Remodelling an antibody against a plasmid stabilization protein

The surface that the antibody covered on its target, a plasmid stabilization protein from the Microgenomates group, centred on an exposed, partly hydrophobic loop and extended toward a basic stretch near the C-terminus. All structures and binding effects described here were inferred by computation, and none was observed in an experiment.

Target sequence: MYEVKFTPKGKRDLKKLSKDIRSRVVKKLEFYSKEPDPLEFSKPLVDLPPATHRFKVGSYRIAFYIEEKIIFIVRIRHRKDIYR

Starting antibody variable domains: VH: EVQLVESGAEVKKPGASVKVSCKASGYTFTTHAIHWVRQAPGQRLEWMGWIRTFDGATKYSQKFQDRVTITRDTSASTAYMELSSLRSEDTAIYYCARLITYSRHYDEGNRTAYISYWGQGTLVTVSS VL: QSALTQPASVSGSPGQSITISCTGTSSDIGGDNHVSWFQQHPGKAPKLMLYDVSNRPSGVSSRFSGSKSGNTASLTISGLQAEDEADYYCSSLDDSARIVFGGGTKLTVL

A model of the two together, with the target as the first chain:
């Protein structure tokens, strides 16, 4: 079982989402954090350090890395904007 | 001014290995992965793999995964591709490249669009 | 697996429009996958013409446009010119973060 934490940028991104999208993101993160291997629901990222992977929620991407069973959310952006 | 400069042409015998270098300049090396792509004479482009330069993680093409090793040296801003157990079919030009792998960057104040950068190519000839 | 499918060749006359198709699957084209197009003249490294389906890098003519529908991406070149004669490759980033190239299309300008 994983804990979810937000970097300052990740937290700001979460707050900027519409209520509907934010609710979907939070529910998905809760689901993924309870899985034995949350990475099975992710894809690798190559050009967005320090993030290593992303989750997908509709057209949104949740960029993250994992340390010691903590999922650190780095960015939450529309797929066209995640590298901005 | 972004440049990727590869090591010189190589001639190898079957069963040997080759290691091609790719020195990057004009940007912060750890911000972008380096891809390796080869092209045999008259043939299509074949992707071999990438290295994520900030942490060294790699992804390989399934075709090459048993024979290719991609590494980097961040202090030298250099990536390397090593291909082992060479065959005549491995005769090709080997490119390193910085490719676009994400959604479009939308920044009105910095509209220099993402572009790919390619090394000059390294000819590797495998002959007996 | 599988290279993306492109026609082996396409031809057109100066001033015409031509379209090159690039067909894959839901895991490499059909989702929200990146699709790029490269132009390659003989003896040169590939040049990026379009990224993320339809975006032009700085310095690429507006004669080049792109689209995607289902599992097929398309490159359209309008106002065909002699210098457009080259090989064209599509590529995508698949769901496993691998790059998949198409087999290439030779464009001949008649």
């Amino acid at each position: 079982m994983y804990e979810v934490k937000f970097t300052p940028k990740g937290k700001r991104d979460l707050k900027k989402l519409s209520k509907d999208i934010r609710s979907r993101v939070v529910k998905k993160l809760e689901f993924y954090s309870k899985e034995p291997d949350p990475l099975e629901f992710s894809k690798p990222l190559v050009d967005l350090p320090p993030a290593t992977h992303r989750f997908k929620v509709g057209s949104y991407r949740i960029a993250f890395y994992i340390e010691e069973k903590i999922i650190f959310i780095v960015r939450i952006r529309h797929r066209k904007d995640i590298y901005r | 001014e972004v440049q990727l400069v590869e090591s010189g042409a190589e001639v190898k015998k079957p069963g040997a290995s080759v290691k091609v270098s790719c020195k990057a300049s004009g940007y912060t090396f750890t911000t972008h992965a380096i891809h390796w792509v080869r092209q045999a004479p008259g043939q299509r482009l074949e992707w071999m793999g990438w290295i994520r330069t900030f942490d060294g993680a790699t992804k390989y093409s399934q075709k090459f995964q048993d024979r290719v090793t991609i590494t980097r040296d961040t202090s030298a801003s250099t990536a390397y591709m090593e291909l082992s157990s060479l065959r005549s079919e491995d005769t090709a030009i080997y490119y390193c490249a910085r490719l676009i792998t994400y959604s479009r960057h939308y920044d009105e104040g910095n509209r220099t669009a993402y572009i790919s950068y390619w090394g000059q190519g390294t000819l590797v000839t495998v002959s007996s | 697996q599988s290279a993306l499918t492109q026609p082996a060749s396409v031809s057109g006359s100066p001033g015409q429009s031509i379209t090159i198709s690039c067909t894959g699957t839901s895991s490499d084209i059909g989702g929200d996958n990146h699709v790029s197009w490269f132009q390659q003249h003989p003896g040169k490294a590939p040049k990026l013409m379009l990224y993320d389906v339809s975006n032009r890098p700085s310095g690429v003519s507006s004669r080049f446009s792109g689209s995607k529908s289902g599992n097929t991406a398309s490159l359209t070149i309008s106002g065909l010119q002699a210098e457009d004669e080259a090989d064209y490759y599509c590529s995508s980033l698949d769901d496993s973060a691998r790059i998949v190239f198409g087999g290439g299309t030779k464009l001949t300008v008649l």

Antibody residues carry the prefix H: for the heavy chain or L: for the light chain, and target residues carry none. Numbering runs sequentially along each chain and follows no antibody scheme. Initially, the heavy chain held the target loop around Val46, Asp47 and Pro50 and reached Tyr83 and Arg84, while the light chain met Lys43, Pro44, Arg61 and Arg79. Each step applied one or more swaps to the incumbent, the best design so far, and was judged against it.

The first step changed H:tyrosine 102 to asparagine in CDR-H3, where the ring had rested against Asp47 and Tyr83. The variant was predicted to bind more tightly and became the incumbent. The antibody shifted on the target, and H:Asn102 hydrogen-bonded to the backbone of Asp47. A small amide may have suited this loop edge, or allowed a better overall fit.

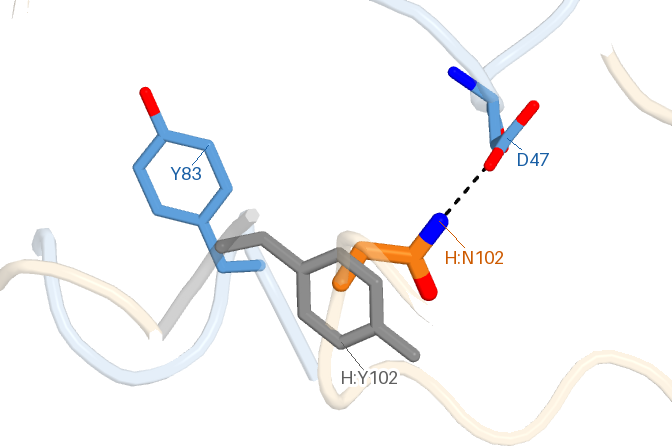
H:Tyrosine 102 to asparagine near Asp47 and Tyr83, with the old side chain in gray, the new one in orange and target residues in blue. The close-ups each come from a single predicted structure, whose polar contacts are dashed; some don't hold up in repeat predictions, and the text doesn't count them.

Step two combined H:alanine 33 to methionine in CDR-H1 with H:threonine 101 to methionine in CDR-H3. Both original residues had hydrogen-bonded to Asp47, the alanine through its backbone. Predicted binding was much weaker, and the pair was discarded. The antibody could no longer be placed reliably on the target. Crowding or the loss of the threonine hydroxyl might have been responsible, but this step could not separate the swaps.

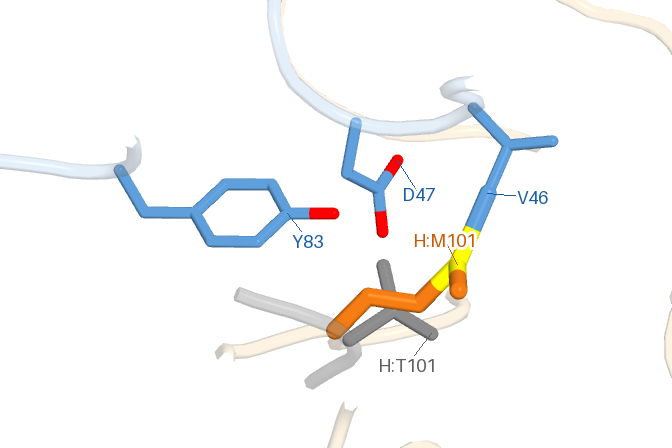
H:Threonine 101 to methionine, shown with Val46, Asp47 and Tyr83.

Step three turned L:asparagine 55 to phenylalanine, at a CDR-L2 position with no lasting hold on the target. Predicted binding hardly moved, so the incumbent stayed. The new ring lay against Ile82, and H:Tyr106 picked up Arg77, but this extra packing apparently added little.

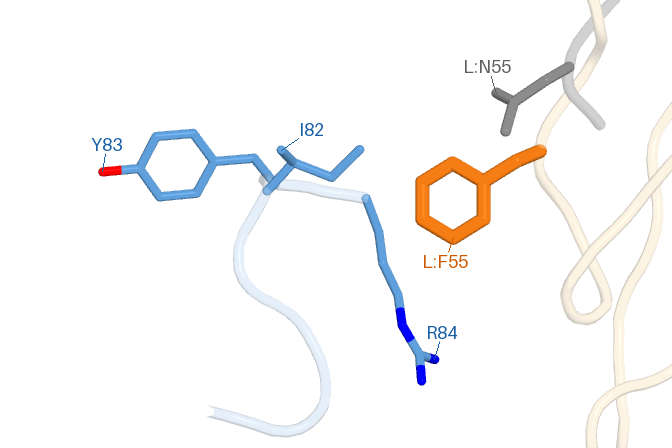
L:Asparagine 55 to phenylalanine beside Ile82, Tyr83 and Arg84.

Next came H:asparagine 102 to isoleucine, replacing the residue bonded to the Asp47 backbone. The variant was expected to bind about as well and was not adopted. Isoleucine packed against Asp47 and Leu48, and H:Glu108 reached Arg75, while H:Arg52 lost its bond to the Thr52 backbone. The gains and losses may have cancelled.

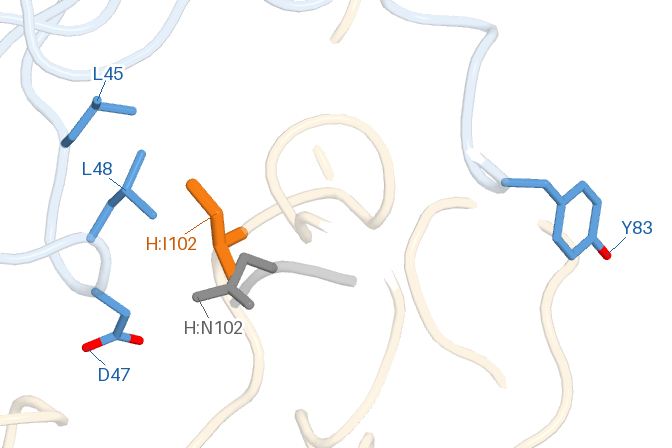
H:Asparagine 102 to isoleucine among Leu45, Asp47, Leu48 and Tyr83.

Step five paired H:arginine 104 to tyrosine with H:histidine 105 to tryptophan, both in CDR-H3. The arginine had leaned on Arg84, and the histidine had no regular partner. This design was predicted to bind more tightly, and both swaps were carried forward. In a shifted pose, H:Tyr104 lay against Arg61 and Arg79, and its backbone bonded to Arg77. H:Trp105 settled among Leu45, Leu48, Ile62, Ala63 and the arginines Arg54, Arg61, Arg75 and Arg77. Elsewhere, H:Asp107 paired with Arg75, and L:Asp95 lost its salt bridge to Lys43. Aromatic rings can both cover hydrophobic groups and stack against arginine, which plausibly suited this patch, although neither swap could be credited alone.

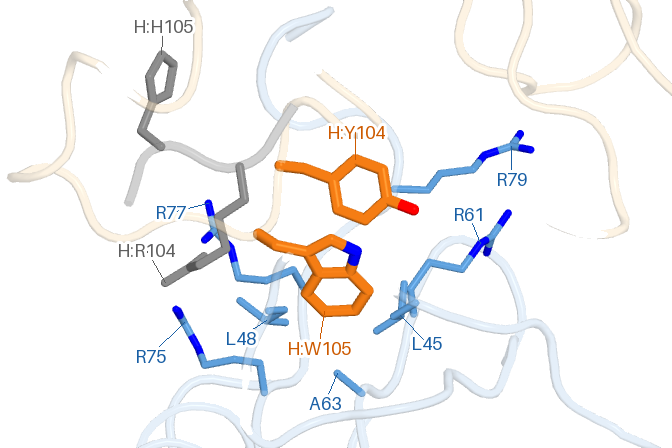
H:Histidine 105 to tryptophan and H:arginine 104 to tyrosine near Leu48, Arg61, Arg75, Arg77 and Arg79, with the old antibody overlaid on the new pose.

In step six, the swap was L:leucine 93 to glutamate, at a CDR-L3 site that had made no consistent contact. Tighter binding was predicted, making this the new incumbent. The glutamate formed a salt bridge with Lys43, L:Asn33 hydrogen-bonded to the same lysine, and H:Trp50 gained Pro44. Giving Lys43 an acidic partner again probably outweighed the CDR-H3 hydrogen bonds lost at Asp47 and Arg77.

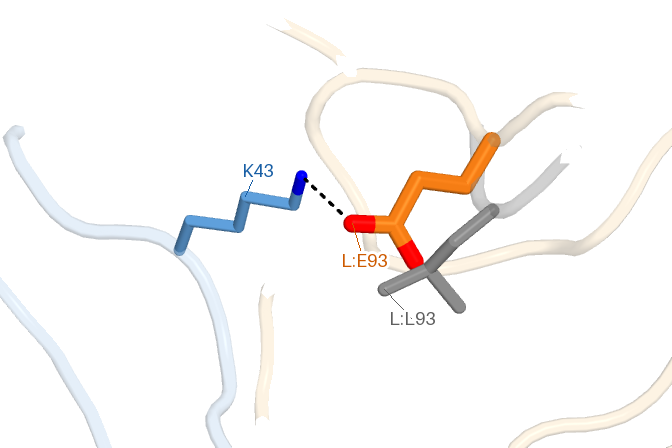
L:Leucine 93 to glutamate next to Lys43.

Step seven joined H:arginine 52 to lysine in CDR-H2 with H:serine 103 to phenylalanine in CDR-H3. The arginine had bonded to the backbones of Leu45 and Thr52, while the serine had nestled against Leu45, Val46 and Asp47, bonding to the Val46 backbone. The result was predicted to bind far more weakly and was dropped. The pose moved, lysine kept Leu45 and Val46 but lost Thr52, and phenylalanine lay against Leu48 and Arg61 instead. Lysine lacks arginine's forked hydrogen-bonding head, and a ring may not fit the serine's niche, so either swap could have loosened the grip on the loop.

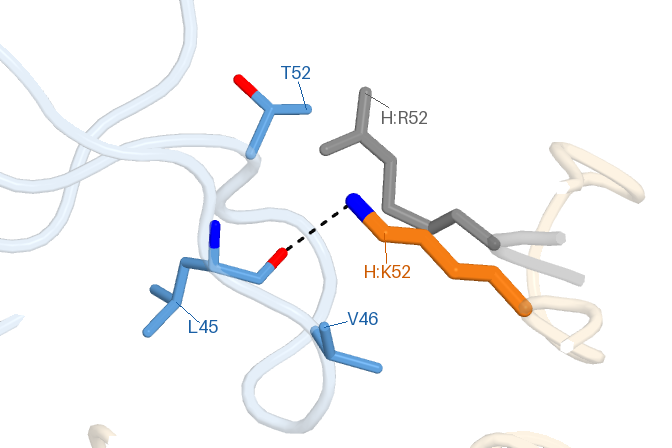
H:Arginine 52 to lysine with Leu45, Val46 and Thr52.

Step eight took L:asparagine 33 to aspartate in CDR-L1, where the amide had bonded to Lys43. Computed binding was essentially unchanged, and the asparagine remained. The aspartate formed salt bridges with Arg79 and Lys80, and CDR-H3 regained some hydrogen bonds, but L:Asp32 lost its bridge to Arg79. The added acid seemed largely to trade partners with its neighbour.

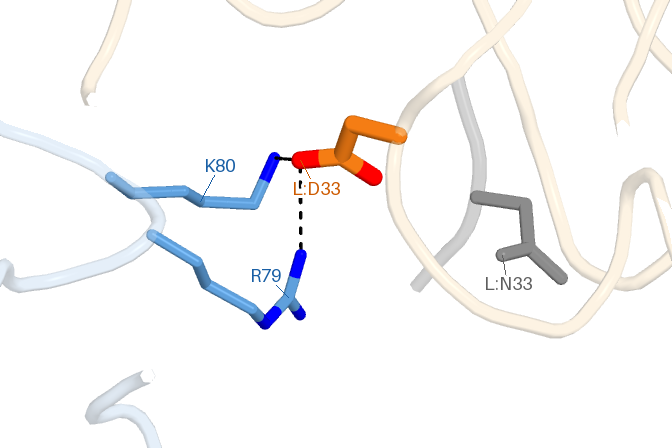
L:Asparagine 33 to aspartate near Arg79 and Lys80, with the old antibody overlaid on the new pose.

Step nine made H:serine 103 to asparagine together with L:aspartate 32 to lysine. The serine had fitted along the loop at Val46, and the aspartate had formed salt bridges with Arg61 and Arg79. The prediction was for much weaker binding, so neither was kept. H:Asn103 held Val46 but lost its packing on Leu45 and Asp47, and L:Lys32 found no stable partner. Reversing a charge beside arginines was a likely cost, though the larger residue at H:103 may have contributed.

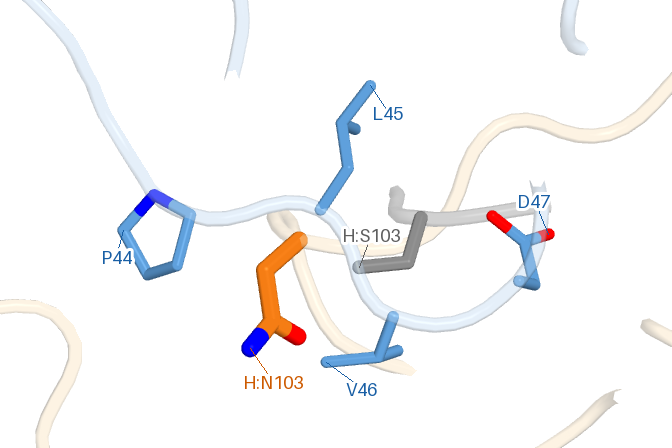
H:Serine 103 to asparagine alongside Pro44, Leu45, Val46 and Asp47.

The tenth step changed H:tyrosine 106 to glutamine. This CDR-H3 residue had packed against Arg84 while its backbone bonded to Arg77 and Ile82. The variant was predicted to bind more weakly and was set aside. Glutamine only brushed Asp47 and Arg77, and a regained bridge from H:Asp107 to Arg75 did not compensate. The ring may have held the backbone in position for its hydrogen bonds.

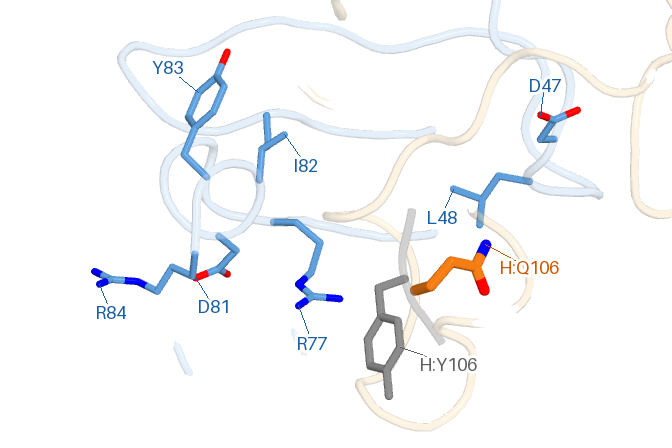
H:Tyrosine 106 to glutamine near Arg77, Ile82 and Arg84.

Step eleven tested H:alanine 33 to methionine alone. In the incumbent, the alanine sat against Val46, and its backbone bonded to Val46 and Asp47. Far weaker binding was predicted, and the swap was rejected. Once more, no dependable pose emerged. Such a close backbone approach probably left no room for a long side chain, which could also account for step two.

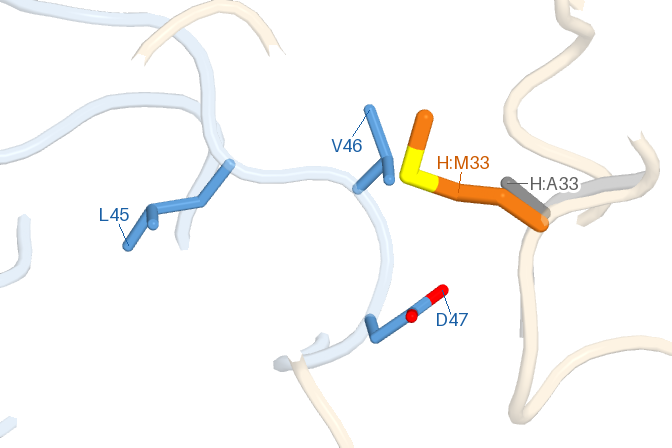
H:Alanine 33 to methionine by Leu45, Val46 and Asp47, with the variant overlaid on the earlier design's pose.

In step twelve, H:isoleucine 100 to tryptophan replaced a CDR-H3 residue that had just grazed Tyr83. The incumbent stayed, since predicted binding was about equal. Nearby residues gained contacts with Asp47 and Arg77, but the tryptophan itself made no persistent contact, suggesting that its bulk had nothing to fill.

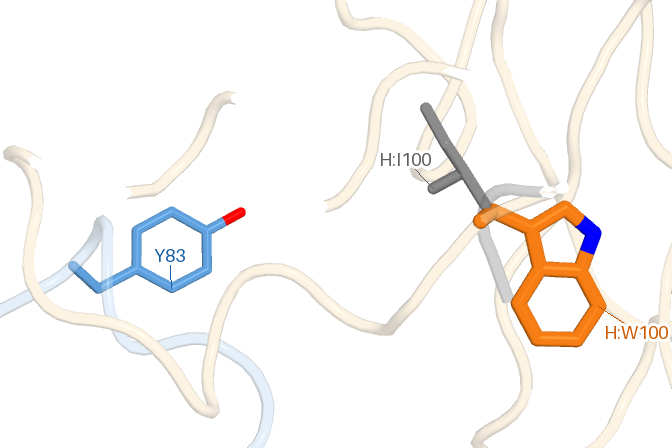
H:Isoleucine 100 to tryptophan near Tyr83.

Step thirteen converted L:aspartate 95 to glycine in CDR-L3, where the acid had only skimmed Lys43 and Pro44. This variant was expected to bind more weakly and was not retained. Glycine still brushed Lys43, so the contacts did not explain the result. Lost negative charge near the lysine, or a floppier loop, might have mattered.

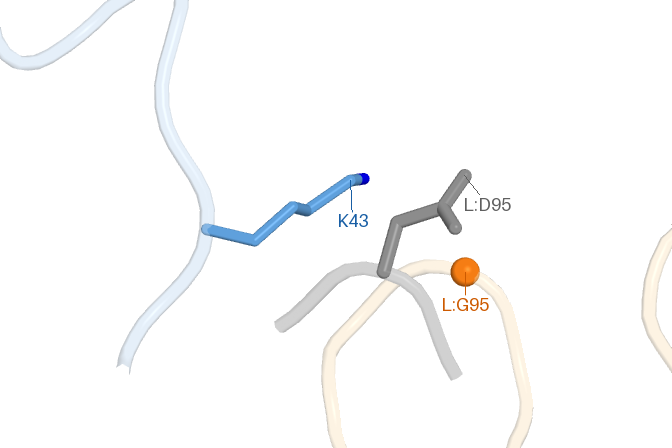
L:Aspartate 95 to glycine beside Lys43.

Step fourteen tried H:tyrosine 106 to aspartate, again replacing the residue engaged with Arg77, Ile82 and Arg84. Predicted binding weakened, and the tyrosine stayed. Aspartate made only glancing contact with Arg77 and Ile82, although H:Tyr104 gained Tyr83. As with glutamine, the ring's packing and the backbone bonds disappeared, and an acid evidently could not replace them even among arginines.

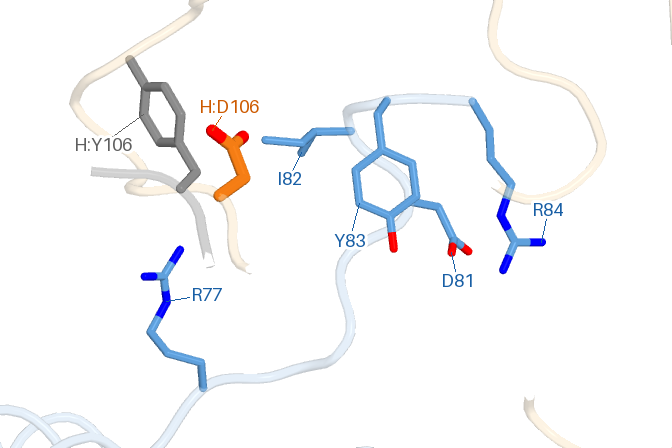
H:Tyrosine 106 to aspartate with Arg77, Asp81, Ile82, Tyr83 and Arg84.

Step fifteen changed H:tryptophan 105 to lysine. The indole had been surrounded by Leu48, Ile62, Ala63, Ile82 and the arginine cluster. The design was predicted to bind more weakly and was discarded. Lysine packed only against Arg61, bringing like charges together, and as the pose shifted, L:Asn33 and L:Glu93 lost contacts with Lys43. Both lost packing and repulsion probably contributed, supporting a role for the tryptophan in the gain at step five.

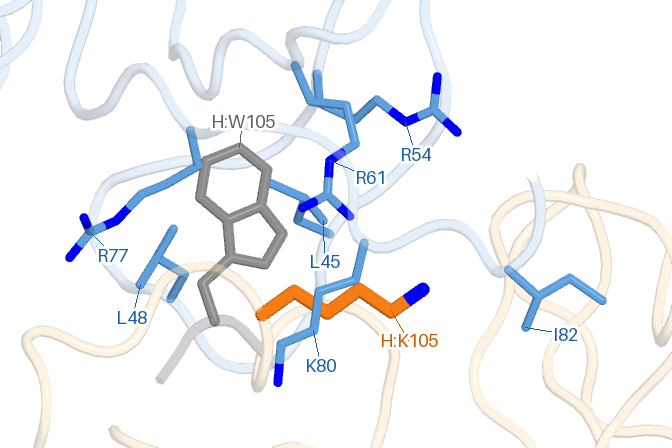
H:Tryptophan 105 to lysine near Leu48, Arg54, Arg61, Arg77 and Ile82.

Step sixteen was H:asparagine 102 to tryptophan, at a site that by then had only faint contact with Lys43, Leu45 and Tyr83. No real change in binding was predicted, so asparagine was kept. The ring reached Arg79, but H:Trp105 lost Ile62, and L:Lys68 came close to the like-charged Arg79. With isoleucine also tolerated, the gain in step one may have owed more to the altered pose than to the amide's hydrogen bond.

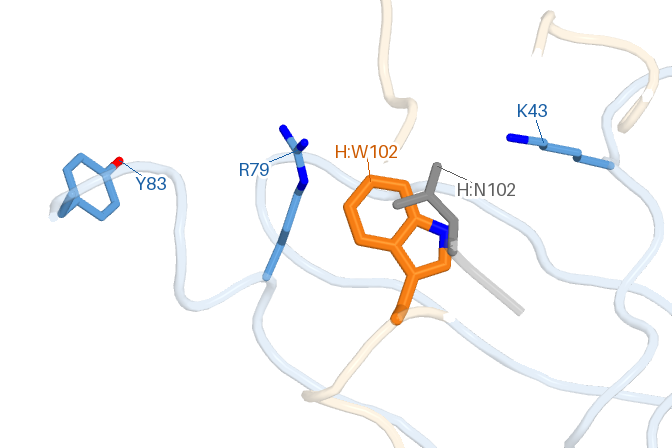
H:Asparagine 102 to tryptophan with Lys43, Arg79 and Tyr83.

Step seventeen combined H:histidine 32 to serine in CDR-H1 with L:aspartate 95 to histidine. The histidine had lightly touched Val46 and Asp47, and the aspartate Lys43 and Pro44. The pair was predicted to bind more weakly and was left behind. Both new residues remained marginal, so the contacts offered no explanation. Losing the aspartate would fit step thirteen, but the heavy-chain swap could not be excluded.

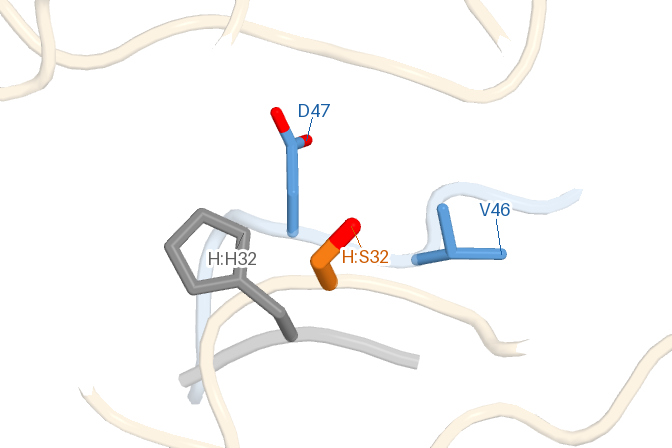
H:Histidine 32 to serine beside Val46 and Asp47.

The best design overall was the incumbent from step six, carrying H:Asn102, H:Tyr104, H:Trp105 and L:Glu93. Its interface was modelled with confidence, and it was predicted to bind much more tightly than the starting antibody.

Final antibody variable domains: VH: EVQLVESGAEVKKPGASVKVSCKASGYTFTTHAIHWVRQAPGQRLEWMGWIRTFDGATKYSQKFQDRVTITRDTSASTAYMELSSLRSEDTAIYYCARLITNSYWYDEGNRTAYISYWGQGTLVTVSS VL: QSALTQPASVSGSPGQSITISCTGTSSDIGGDNHVSWFQQHPGKAPKLMLYDVSNRPSGVSSRFSGSKSGNTASLTISGLQAEDEADYYCSSEDDSARIVFGGGTKLTVL

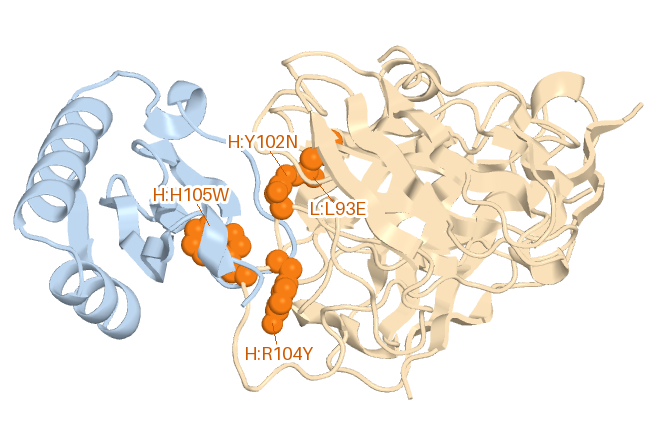
The whole final complex, with the target in pale blue, the antibody in pale orange and side chains that differ from the start as orange spheres.

For this target, the predictions favored a close grip on the loop from Pro44 to Thr52. That meant a small residue at H:33 against Val46, with H:Trp50 and H:Phe54 covering the valine and prolines. H:Arg52 and H:Ser103 bonded to the loop's backbone and appeared worth keeping, though they were only changed in paired swaps. Beside the loop, the predictions favored aromatic rings, with H:Trp105 in the hydrophobic, arginine-lined patch around Leu48 and Ala63, and H:Tyr106 against Arg84. Light-chain acids suited the exposed basic residues: L:Glu93 at Lys43, L:Asp32 at Arg61 and Arg79, and, for less clear reasons, L:Asp95.

The changes to avoid were bulk at H:33, polar replacements for the rings at H:105 and H:106, and positive charges facing the target's arginines. Larger hydrophobic residues at H:100, H:102 and L:55, or another acid at L:33, brought no predicted benefit.